# Nanobody mutations against a DUF4123 domain-containing protein

The target is a DUF4123 domain-containing protein from Morganellaceae.

Target sequence: MNISINWQQWLTTPDKPPVFFMLNSLAEPNPIGRFYKNDWVEQAFPLYSGTPMDHLLAQSPWLVQPRSGYLSVIGHLLDSKTLSDNSWGWAYRSEDLWTQQLNHWRSRQQVILQEKQVLLRSMDPRILSQLLPAMIISDWSAFLTPVSELMIDTSDPQIYSRPENCGQGGNERLFVLDSHLSYAWHHSDYALKGKAFVISSHLWENHGELAEKLNESEGRLVERIINWLKARLENGDNISNLTSEDYLQTFNEQYPTTESHDG

Starting nanobody, numbered sequentially along the chain: QVQLVESGGGLVQPGGSLRLSCVASGFTISDSVMNWFRQAPGKEREFVAGVISFIDDIYYADSVKGRFTVSRDDAKNTVYLQMNSLKPEDTGVYYCKRAALGPLPDLWGQGTQVTVSS

Predicted starting complex, target first:
Amino acid sequence: MNISINWQQWLTTPDKPPVFFMLNSLAEPNPIGRFYKNDWVEQAFPLYSGTPMDHLLAQSPWLVQPRSGYLSVIGHLLDSKTLSDNSWGWAYRSEDLWTQQLNHWRSRQQVILQEKQVLLRSMDPRILSQLLPAMIISDWSAFLTPVSELMIDTSDPQIYSRPENCGQGGNERLFVLDSHLSYAWHHSDYALKGKAFVISSHLWENHGELAEKLNESEGRLVERIINWLKARLENGDNISNLTSEDYLQTFNEQYPTTESHDG
Amino acid sequence: QVQLVESGGGLVQPGGSLRLSCVASGFTISDSVMNWFRQAPGKEREFVAGVISFIDDIYYADSVKGRFTVSRDDAKNTVYLQMNSLKPEDTGVYYCKRAALGPLPDLWGQGTQVTVSS
Repeated sequence: MNISINWQQWLTTPDKPPVFFMLNSLAEPNPIGRFYKNDWVEQAFPLYSGTPMDHLLAQSPWLVQPRSGYLSVIGHLLDSKTLSDNSWGWAYRSEDLWTQQLNHWRSRQQVILQEKQVLLRSMDPRILSQLLPAMIISDWSAFLTPVSELMIDTSDPQIYSRPENCGQGGNERLFVLDSHLSYAWHHSDYALKGKAFVISSHLWENHGELAEKLNESEGRLVERIINWLKARLENGDNISNLTSEDYLQTFNEQYPTTESHDG
Repeated sequence: QVQLVESGGGLVQPGGSLRLSCVASGFTISDSVMNWFRQAPGKEREFVAGVISFIDDIYYADSVKGRFTVSRDDAKNTVYLQMNSLKPEDTGVYYCKRAALGPLPDLWGQGTQVTVSS
């Protein structure tokens, strides 16, 4: 029999390392305000403060240590889906000092993806949940350094535990989303939908009549673009720089004309 | 040195209004999380309203939502609590708090008495 552990049970498990929350300030309702409103905060800090992301403080993830006496009440709130936005964050257990964890997470906000330095919004469980199953021991060691156990809930709670032979991290270099992680991300429904939405929006803005025609034909425009992106990925292409104009080239191949002026 | 000073409390009839002020010294409220709490005699201290100043995220207890408003004057380093449609159950000592943030622990003011009585 498989019994799912819920938030209240996980948070109140005895004889476990302290709990910490990675909260997403962009979730609605804002979970940080909820924690302060209930006087649950022992320590808290916005990770972008004092980094190159300082200008984005309103979008910052927050590292929060709750007061231990409120873990059961917090669990009840989380199980009741009061934080209805499933991007609200996630939680983990750690034996590390607060300052060690804070310094670690601040160093992991920017990562290397396909040789470019990008901002990774790992506080969003919809992003992190796509990466966790593909992480190998060295990824855990370098990215999840302080984490002994992690609970994440996009639709159902999932628990991830630190591998037994996980070495110590402490790498001062930026974390590299290597090919196995970038593959997992780009093939995720979340990433593909986001990219397709951007391309679709550009088509509506710049080629409205064609976008309308494509959207009314067999299949929705966004779904057509998603399938195109999947085909490009299967062909080994880098989709990060693909544009609406690149999609129009495929459209011309699919619906050729005798003369293409606006291709 | 580092302190919070509340003022503006008093005696008011049901349905009346009061405006509380919380003046901060030794730190900047625009970089802080500022909360209002209250405590009635024989009861535990309870949350009233708050703001994460640097992202302007304001939140209220359900019991005061729609009646109370938090605002700030950053030039005066002051947080306000406008209390309208006051009820006897709003009676208590109102405290201003700088909530824990980074290395800084909670900081409480001394409180100001609000009494709602006919």

All structures and binding outcomes here are computed predictions, not measurements.

## 1. Ala100 to Trp, Leu101 to Glu

In the CDR3 loop of the starting design, our first parent, Ala100 makes a backbone hydrogen bond to target Tyr36, and Leu101 packs against target Trp62. What happens when they become Trp and Glu?

Prediction: The pair is expected to hurt badly, and the parent stays. No reliable pose emerges, so new contacts cannot be read. Trp may be too bulky, or Glu may put a charge where a hydrophobic group suits Trp62.

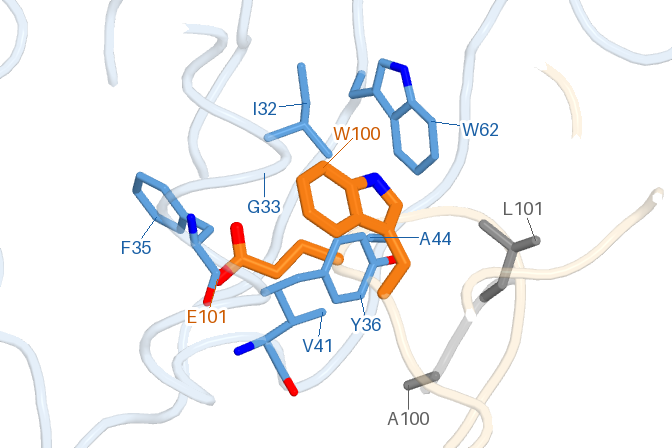
Ala100 to Trp and Leu101 to Glu, laid onto the parent's pose near target Tyr36 and Trp62, with old side chains gray, new ones orange and target residues blue. Throughout, dashed lines are the polar contacts of just the one model drawn; the text counts only contacts that most of the models share.

## 2. Lys97 to Tyr, Ala100 to Leu, Leu101 to Phe

Lys97 in CDR3 forms a salt bridge with target Asp39 but also lies near the like charge of target Arg67. How does replacing it with Tyr fare, alongside Leu and Phe at the positions facing target Tyr36 and Trp62?

Prediction: The variant scores far below the parent and is dropped. Its placement is uncertain. Tyr removes a possible repulsion but cannot form the salt bridge, and the two larger side chains may crowd the loop.

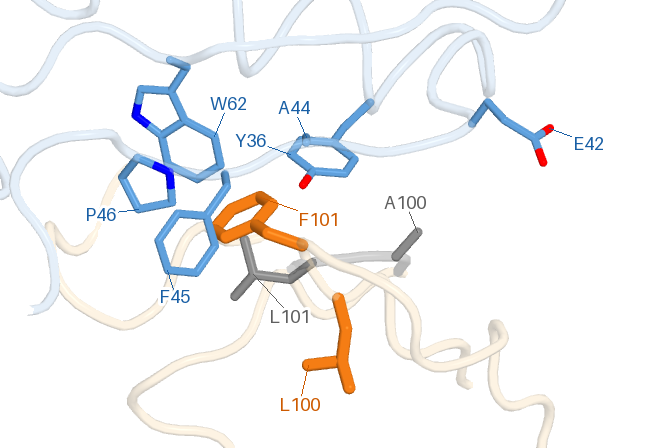
Ala100 to Leu and Leu101 to Phe, laid onto the parent's pose near target Tyr36, Pro46 and Trp62.

## 3. Asn35 to Tyr, Asp57 to Val

Asn35 in CDR1 only grazes target Tyr36, while Asp57 in CDR2 hydrogen-bonds to target Asn30. What follows from putting Tyr and Val in their places?

Prediction: The predicted effect is strongly negative, so the parent is kept. The model finds no convincing binding arrangement. Tyr may need more room than position 35 offers, and Val's side chain cannot hydrogen-bond, but the two effects cannot be separated.

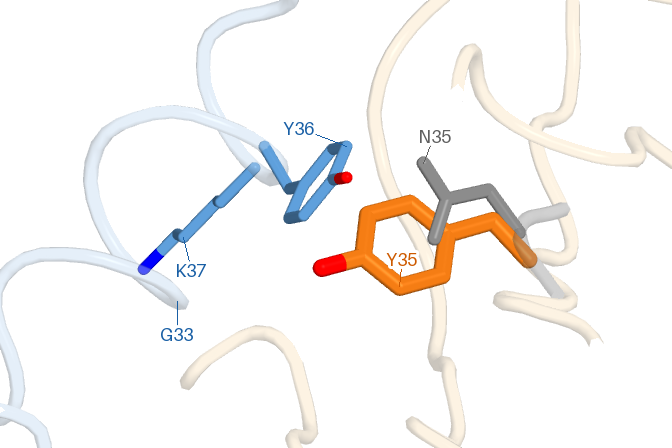
Asn35 to Tyr, with target Gly33, Tyr36 and Lys37.

## 4. Tyr59 to Ile, Leu101 to Gly

Tyr59 in CDR2 lies against Gly33, Tyr36 and Lys37 on a target helix, and Leu101 rests on target Trp62. How do the smaller Ile and Gly compare?

Prediction: They are predicted to be very damaging, and neither is kept. No dependable pose is available to inspect. Gly removes the side chain that meets Trp62 and makes the loop more flexible, a plausible cause, though Ile may contribute.

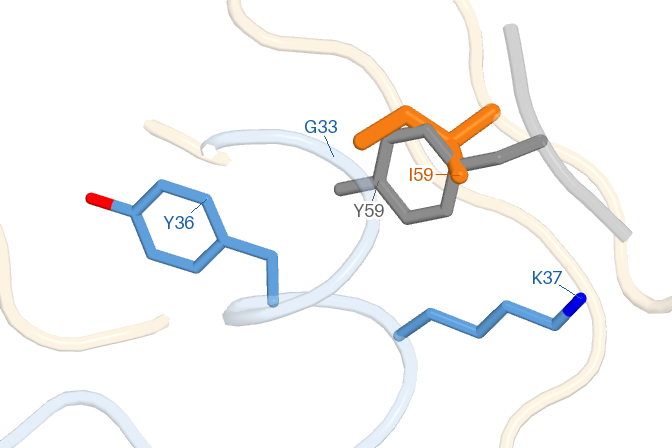
Tyr59 to Ile, with target Gly33, Tyr36 and Lys37.

## 5. Phe54 to Leu, Ala100 to Pro

Phe54 in CDR2 packs against target Pro46 and Trp62, and Ala100 bonds to target Tyr36 through its backbone. What do Leu and Pro do here?

Prediction: The pair is expected to help, and this variant becomes the parent. Pro100 keeps the hydrogen bond and adds packing against target Val41 and Glu42. Leu54 trades the old contacts for target Leu57. Proline's compact ring may steady CDR3 while filling a little more space, although the gain could come from either mutation.

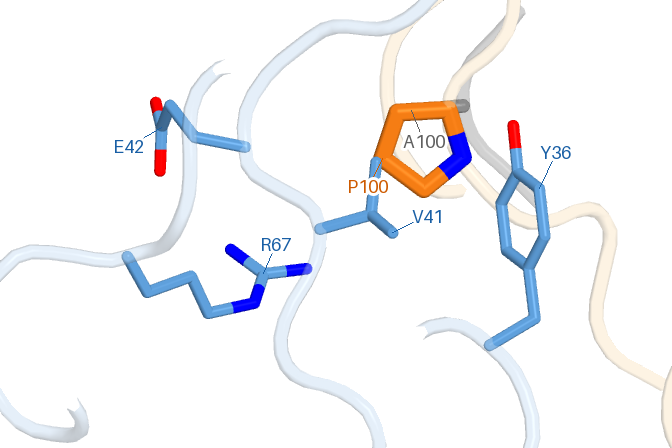
Ala100 to Pro, with target Tyr36, Val41, Glu42 and Arg67.

## 6. Ala99 to Trp, Pro100 to Met

Ala99 in CDR3 sits against target Tyr36, and Pro100 touches target Tyr36, Val41 and Glu42. What is the effect of enlarging them to Trp and Met?

Prediction: This variant scores far below the parent, which is retained. The complex cannot be modelled with confidence. If alanine already reaches Tyr36, Trp may have nowhere to fit, and Met gives up proline's backbone restraint.

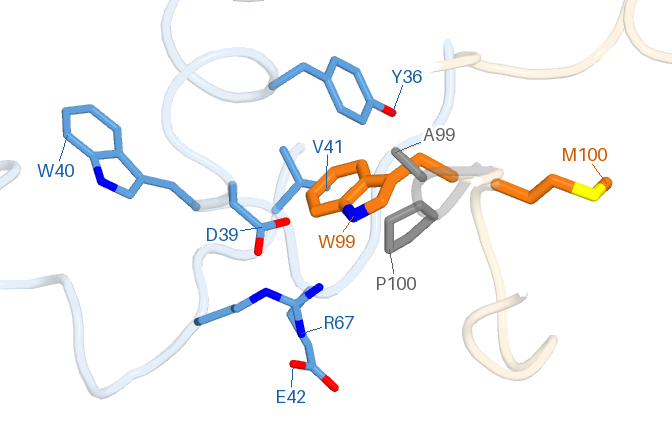
Ala99 to Trp and Pro100 to Met, laid onto the parent's pose near target Tyr36, Val41 and Glu42.

## 7. Asp57 to Phe, Pro100 to Leu, Leu101 to Phe

Asp57 packs against and hydrogen-bonds to target Asn30. Pro100 meets target Tyr36, Val41 and Glu42, and Leu101 meets target Trp62. How does a variant with Phe, Leu and Phe at these positions fare?

Prediction: It is expected to hurt severely and is set aside. Again the pose is unreliable. It shares Leu100 and Phe101 with variant 2, which points toward crowding in CDR3 without clearing Phe57.

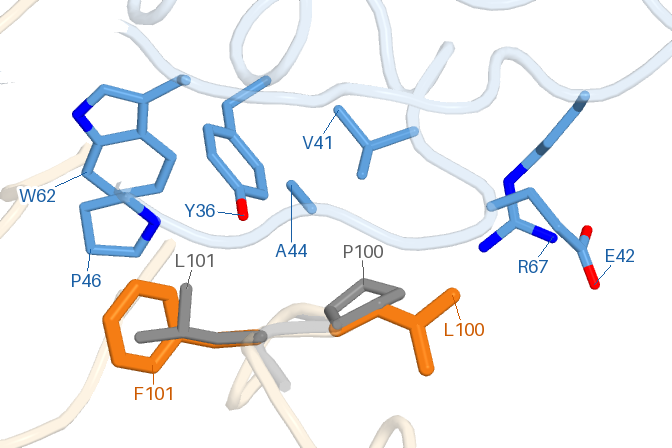
Pro100 to Leu and Leu101 to Phe, with target Tyr36, Val41, Glu42 and Trp62.

## 8. Ile55 to Leu, Asp57 to Asn

In CDR2, Ile55 touches target Ala58, and Asp57 holds its hydrogen bond to target Asn30. What comes of changing them to the closely related Leu and Asn?

Prediction: The change is predicted to be advantageous, giving a new parent. Leu55 contacts target Ser25, Ile32, Ala58 and Trp62, and the binder's Leu54 now reaches Trp62 too. Asn57 only brushes target Asn30 and Gly33, so that hydrogen bond appears dispensable. Leucine branches farther from the backbone than isoleucine and may fit this largely hydrophobic patch better, though removing Asp's charge could also matter.

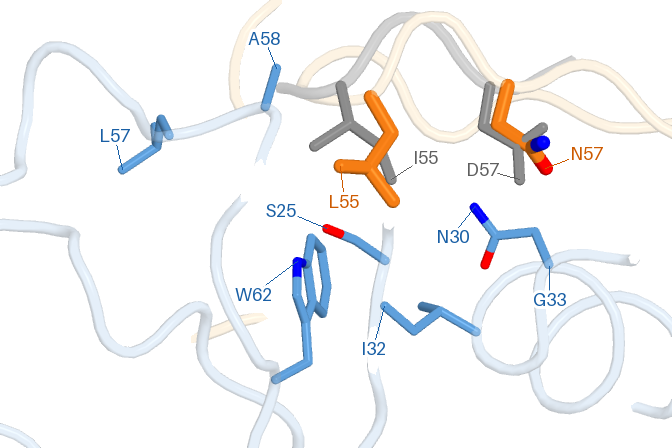
Ile55 to Leu and Asp57 to Asn, with target Ser25, Asn30, Ile32, Ala58 and Trp62.

## 9. Asn35 to Thr, Lys97 to Asn

In this parent, Asn35 hydrogen-bonds to the backbone of target Tyr36, and Lys97 pairs with target Asp39 near Arg67. What happens with Thr at 35 and Asn at 97?

Prediction: The predicted effect is heavily negative, and the parent stands. No trustworthy pose results. As in variant 2, the salt bridge to Asp39 is removed, suggesting that it outweighs any repulsion from Arg67. The shorter Thr may also miss the Tyr36 backbone.

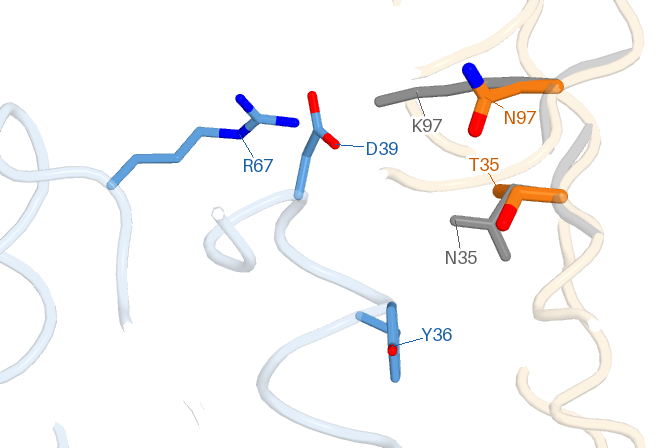
Asn35 to Thr and Lys97 to Asn, laid onto the parent's pose near target Tyr36, Asp39 and Arg67.

## 10. Tyr59 to Asp, Gly102 to Ser, Pro103 to Phe

Tyr59 covers target Gly33, Tyr36 and Lys37. In CDR3, Gly102 makes a backbone-to-backbone hydrogen bond with target Ala44, while Pro103 has no consistent contact. How do Asp, Ser and Phe compare?

Prediction: The trio is predicted to be tolerated, scoring about level with the parent, and is not carried forward. Ser102 keeps the backbone bond and adds target Phe45, while Phe103 reaches target Phe45, Trp98, Thr99 and Leu102. Asp59 touches only Lys37, and the binder's Asn35 loses its hydrogen bond. Gains in CDR3 may offset losses along the helix.

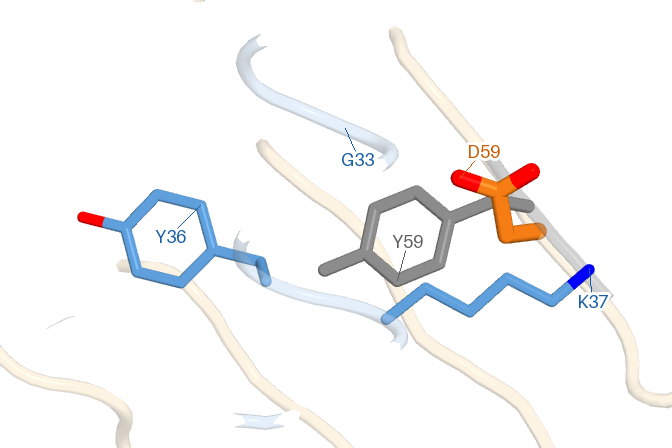
Tyr59 to Asp, with target Gly33, Tyr36 and Lys37.

## 11. Leu54 to Ile, Asn57 to Tyr, Gly102 to Ser

Leu54 packs against target Leu57 and Trp62, Asn57 skims target Asn30 and Gly33, and Gly102 bonds to the backbone of target Ala44. What do Ile, Tyr and Ser bring?

Prediction: The variant scores above the parent and replaces it. Ile54 adds target Pro46, and Tyr57 packs against Asn30 and Gly33, where glycine's lack of a side chain may leave room for a ring. Ser102 keeps the Ala44 bond, packs against target Phe45 and Trp98, and hydrogen-bonds to Trp98.

Elsewhere, the binder's Asp62 gains a salt bridge with target Lys37, while Leu55 loses target Ile32 and Tyr59 loses target Gly33. The added contacts probably outweigh these losses, but no single mutation can be credited.

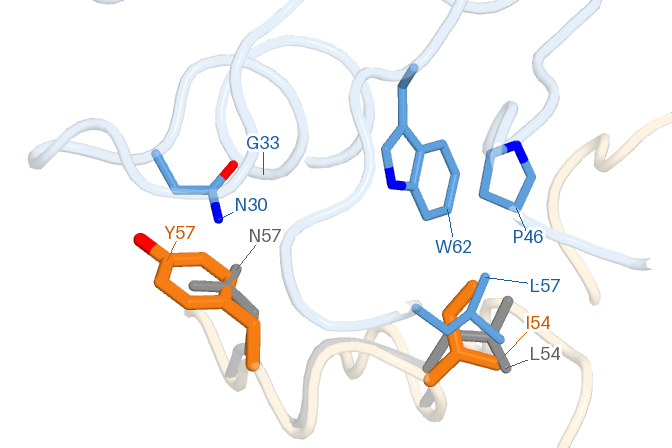
Leu54 to Ile and Asn57 to Tyr, with target Asn30, Gly33, Pro46, Leu57 and Trp62.

## 12. Asn35 to His, Ser102 to Asn

Asn35 now makes only faint contact with target Tyr36, and Ser102 engages target Ala44, Phe45 and Trp98. What changes with His and Asn?

Prediction: The predicted effect is about neutral, so the parent remains. His35 packs against Tyr36. Asn102 keeps the backbone bond and the packing, but hydrogen-bonds to target Gln43 instead of Trp98. The binder's Phe37 loses contact with target Asp39. These look like even trades, suggesting that either small polar residue can serve at 102.

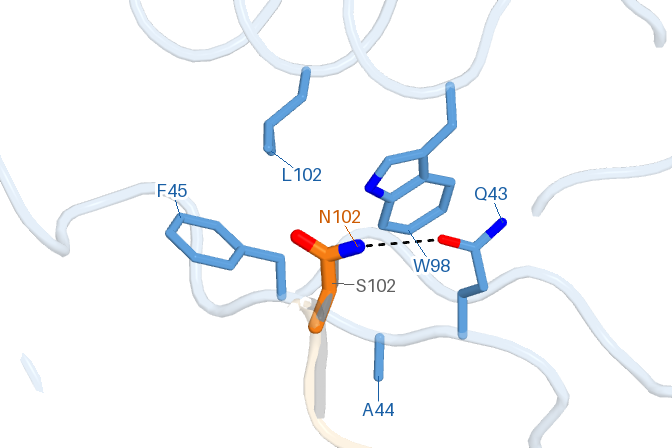
Ser102 to Asn, with target Gln43, Ala44, Phe45 and Trp98.

## 13. Val33 to Met, Tyr59 to Trp

Val33 in CDR1 rests on target Tyr36, and Tyr59 on target Tyr36 and Lys37. How do the larger Met and Trp fare?

Prediction: The pair is expected to hurt and is not adopted. Met33 adds target Trp62, while Trp59 trades Tyr36 for target Gly33. The binder's Ile52 loses target Ile32, and Tyr57 loses target Asn30 and Gly33. The extra bulk may push neighboring CDR2 residues off the target.

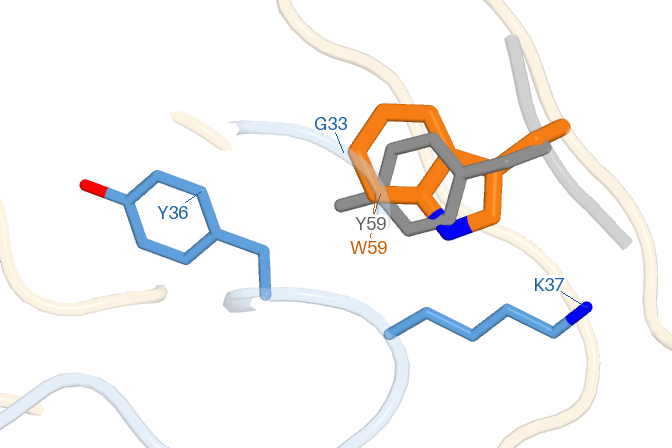
Tyr59 to Trp, with target Gly33, Tyr36 and Lys37.

## 14. Ile52 to Val, Pro100 to Val, Leu101 to Asp

Ile52 in CDR2 packs among target Ile32, Tyr36 and Trp62. Pro100 meets target Tyr36, Val41 and Glu42, and Leu101 meets target Ala44 and Trp62. What follows from Val, Val and Asp?

Prediction: The combination is predicted to be highly damaging, leaving the parent in place. It yields no credible pose. Asp, like Glu in variant 1, brings charge to a hydrophobic contact, while the valines may loosen the packing at 52 and the loop at 100.

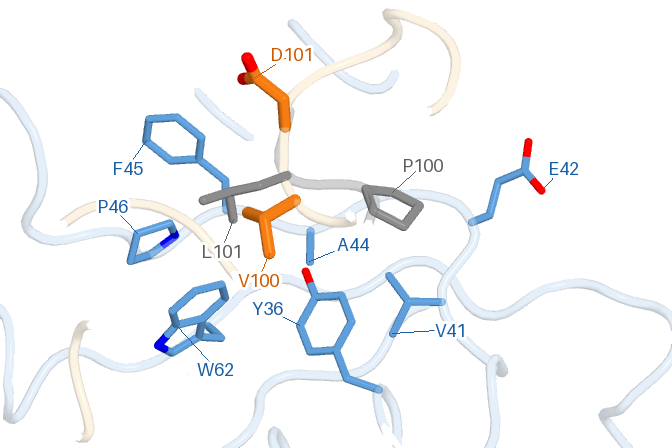
Pro100 to Val and Leu101 to Asp, with target Tyr36, Val41, Ala44 and Trp62.

## 15. Ile52 to Ser, Ile54 to Gly

Ile52 contacts target Ile32, Tyr36 and Trp62, and Ile54 contacts target Pro46, Leu57 and Trp62. What happens when they become Ser and Gly?

Prediction: The variant scores far below the parent and is discarded. Ser52 has no stable contact, and Gly54 just grazes target Leu57 and Ala58. The binder's Leu55 also loses target Ser25 and Ala58, and Tyr57 loses target Asn30. The two isoleucines probably anchor CDR2 on the hydrophobic surface around Trp62.

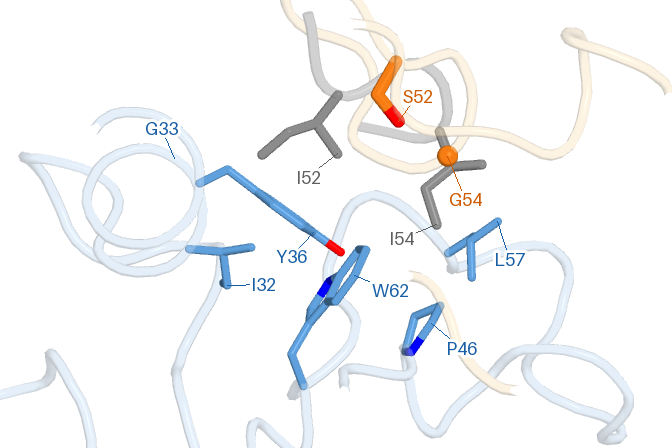
Ile52 to Ser and Ile54 to Gly, with target Ile32, Tyr36, Pro46, Leu57 and Trp62.

## What the predictions favor

The best design is variant 11, which scores far above the start and has a confidently predicted interface. Its net mutations are Phe54 to Ile, Ile55 to Leu, Asp57 to Tyr, Ala100 to Pro and Gly102 to Ser.

Final sequence: QVQLVESGGGLVQPGGSLRLSCVASGFTISDSVMNWFRQAPGKEREFVAGVISILDYIYYADSVKGRFTVSRDDAKNTVYLQMNSLKPEDTGVYYCKRAPLSPLPDLWGQGTQVTVSS

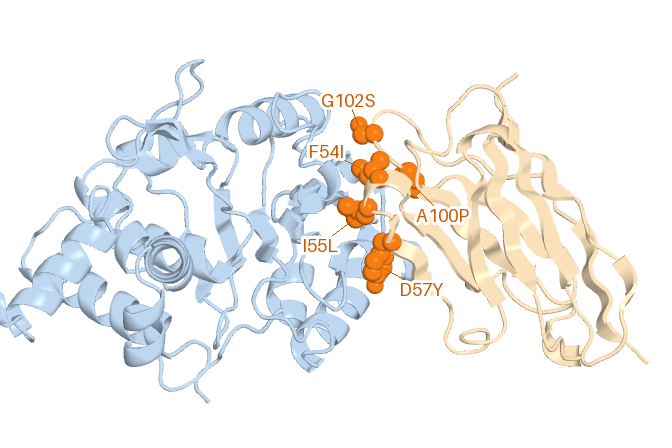
The whole final complex, with the target pale blue, the binder pale orange and side chains that differ from the start as orange spheres.

The predictions favor medium-sized aliphatic side chains around target Trp62, supplied by the binder's Ile52, Ile54, Leu55 and Leu101. Target Tyr36 is the other hub, met by Val33, Ile52, Tyr59 and the compact Ala99 and Pro100. Binder position 57 accepts Tyr against target Asn30 and Gly33, and position 102 suits a small polar residue that keeps the backbone bond to target Ala44 and reaches Phe45 and Trp98.

Salt bridges complete the modelled interface, joining the binder's Lys97 to target Asp39, Asp62 to target Lys37, and Asp106 to target Arg67. The binder's framework also contributes, with Phe37 against target Asp39, and Phe47 and the Tyr60 backbone against target Lys37.

The predictions argue against large side chains at binder positions 99 and 100, replacing Leu101 or Lys97, stripping down 52 and 54, and enlarging 33 and 59 together. Because every variant combines mutations, these are patterns across designs rather than isolated effects.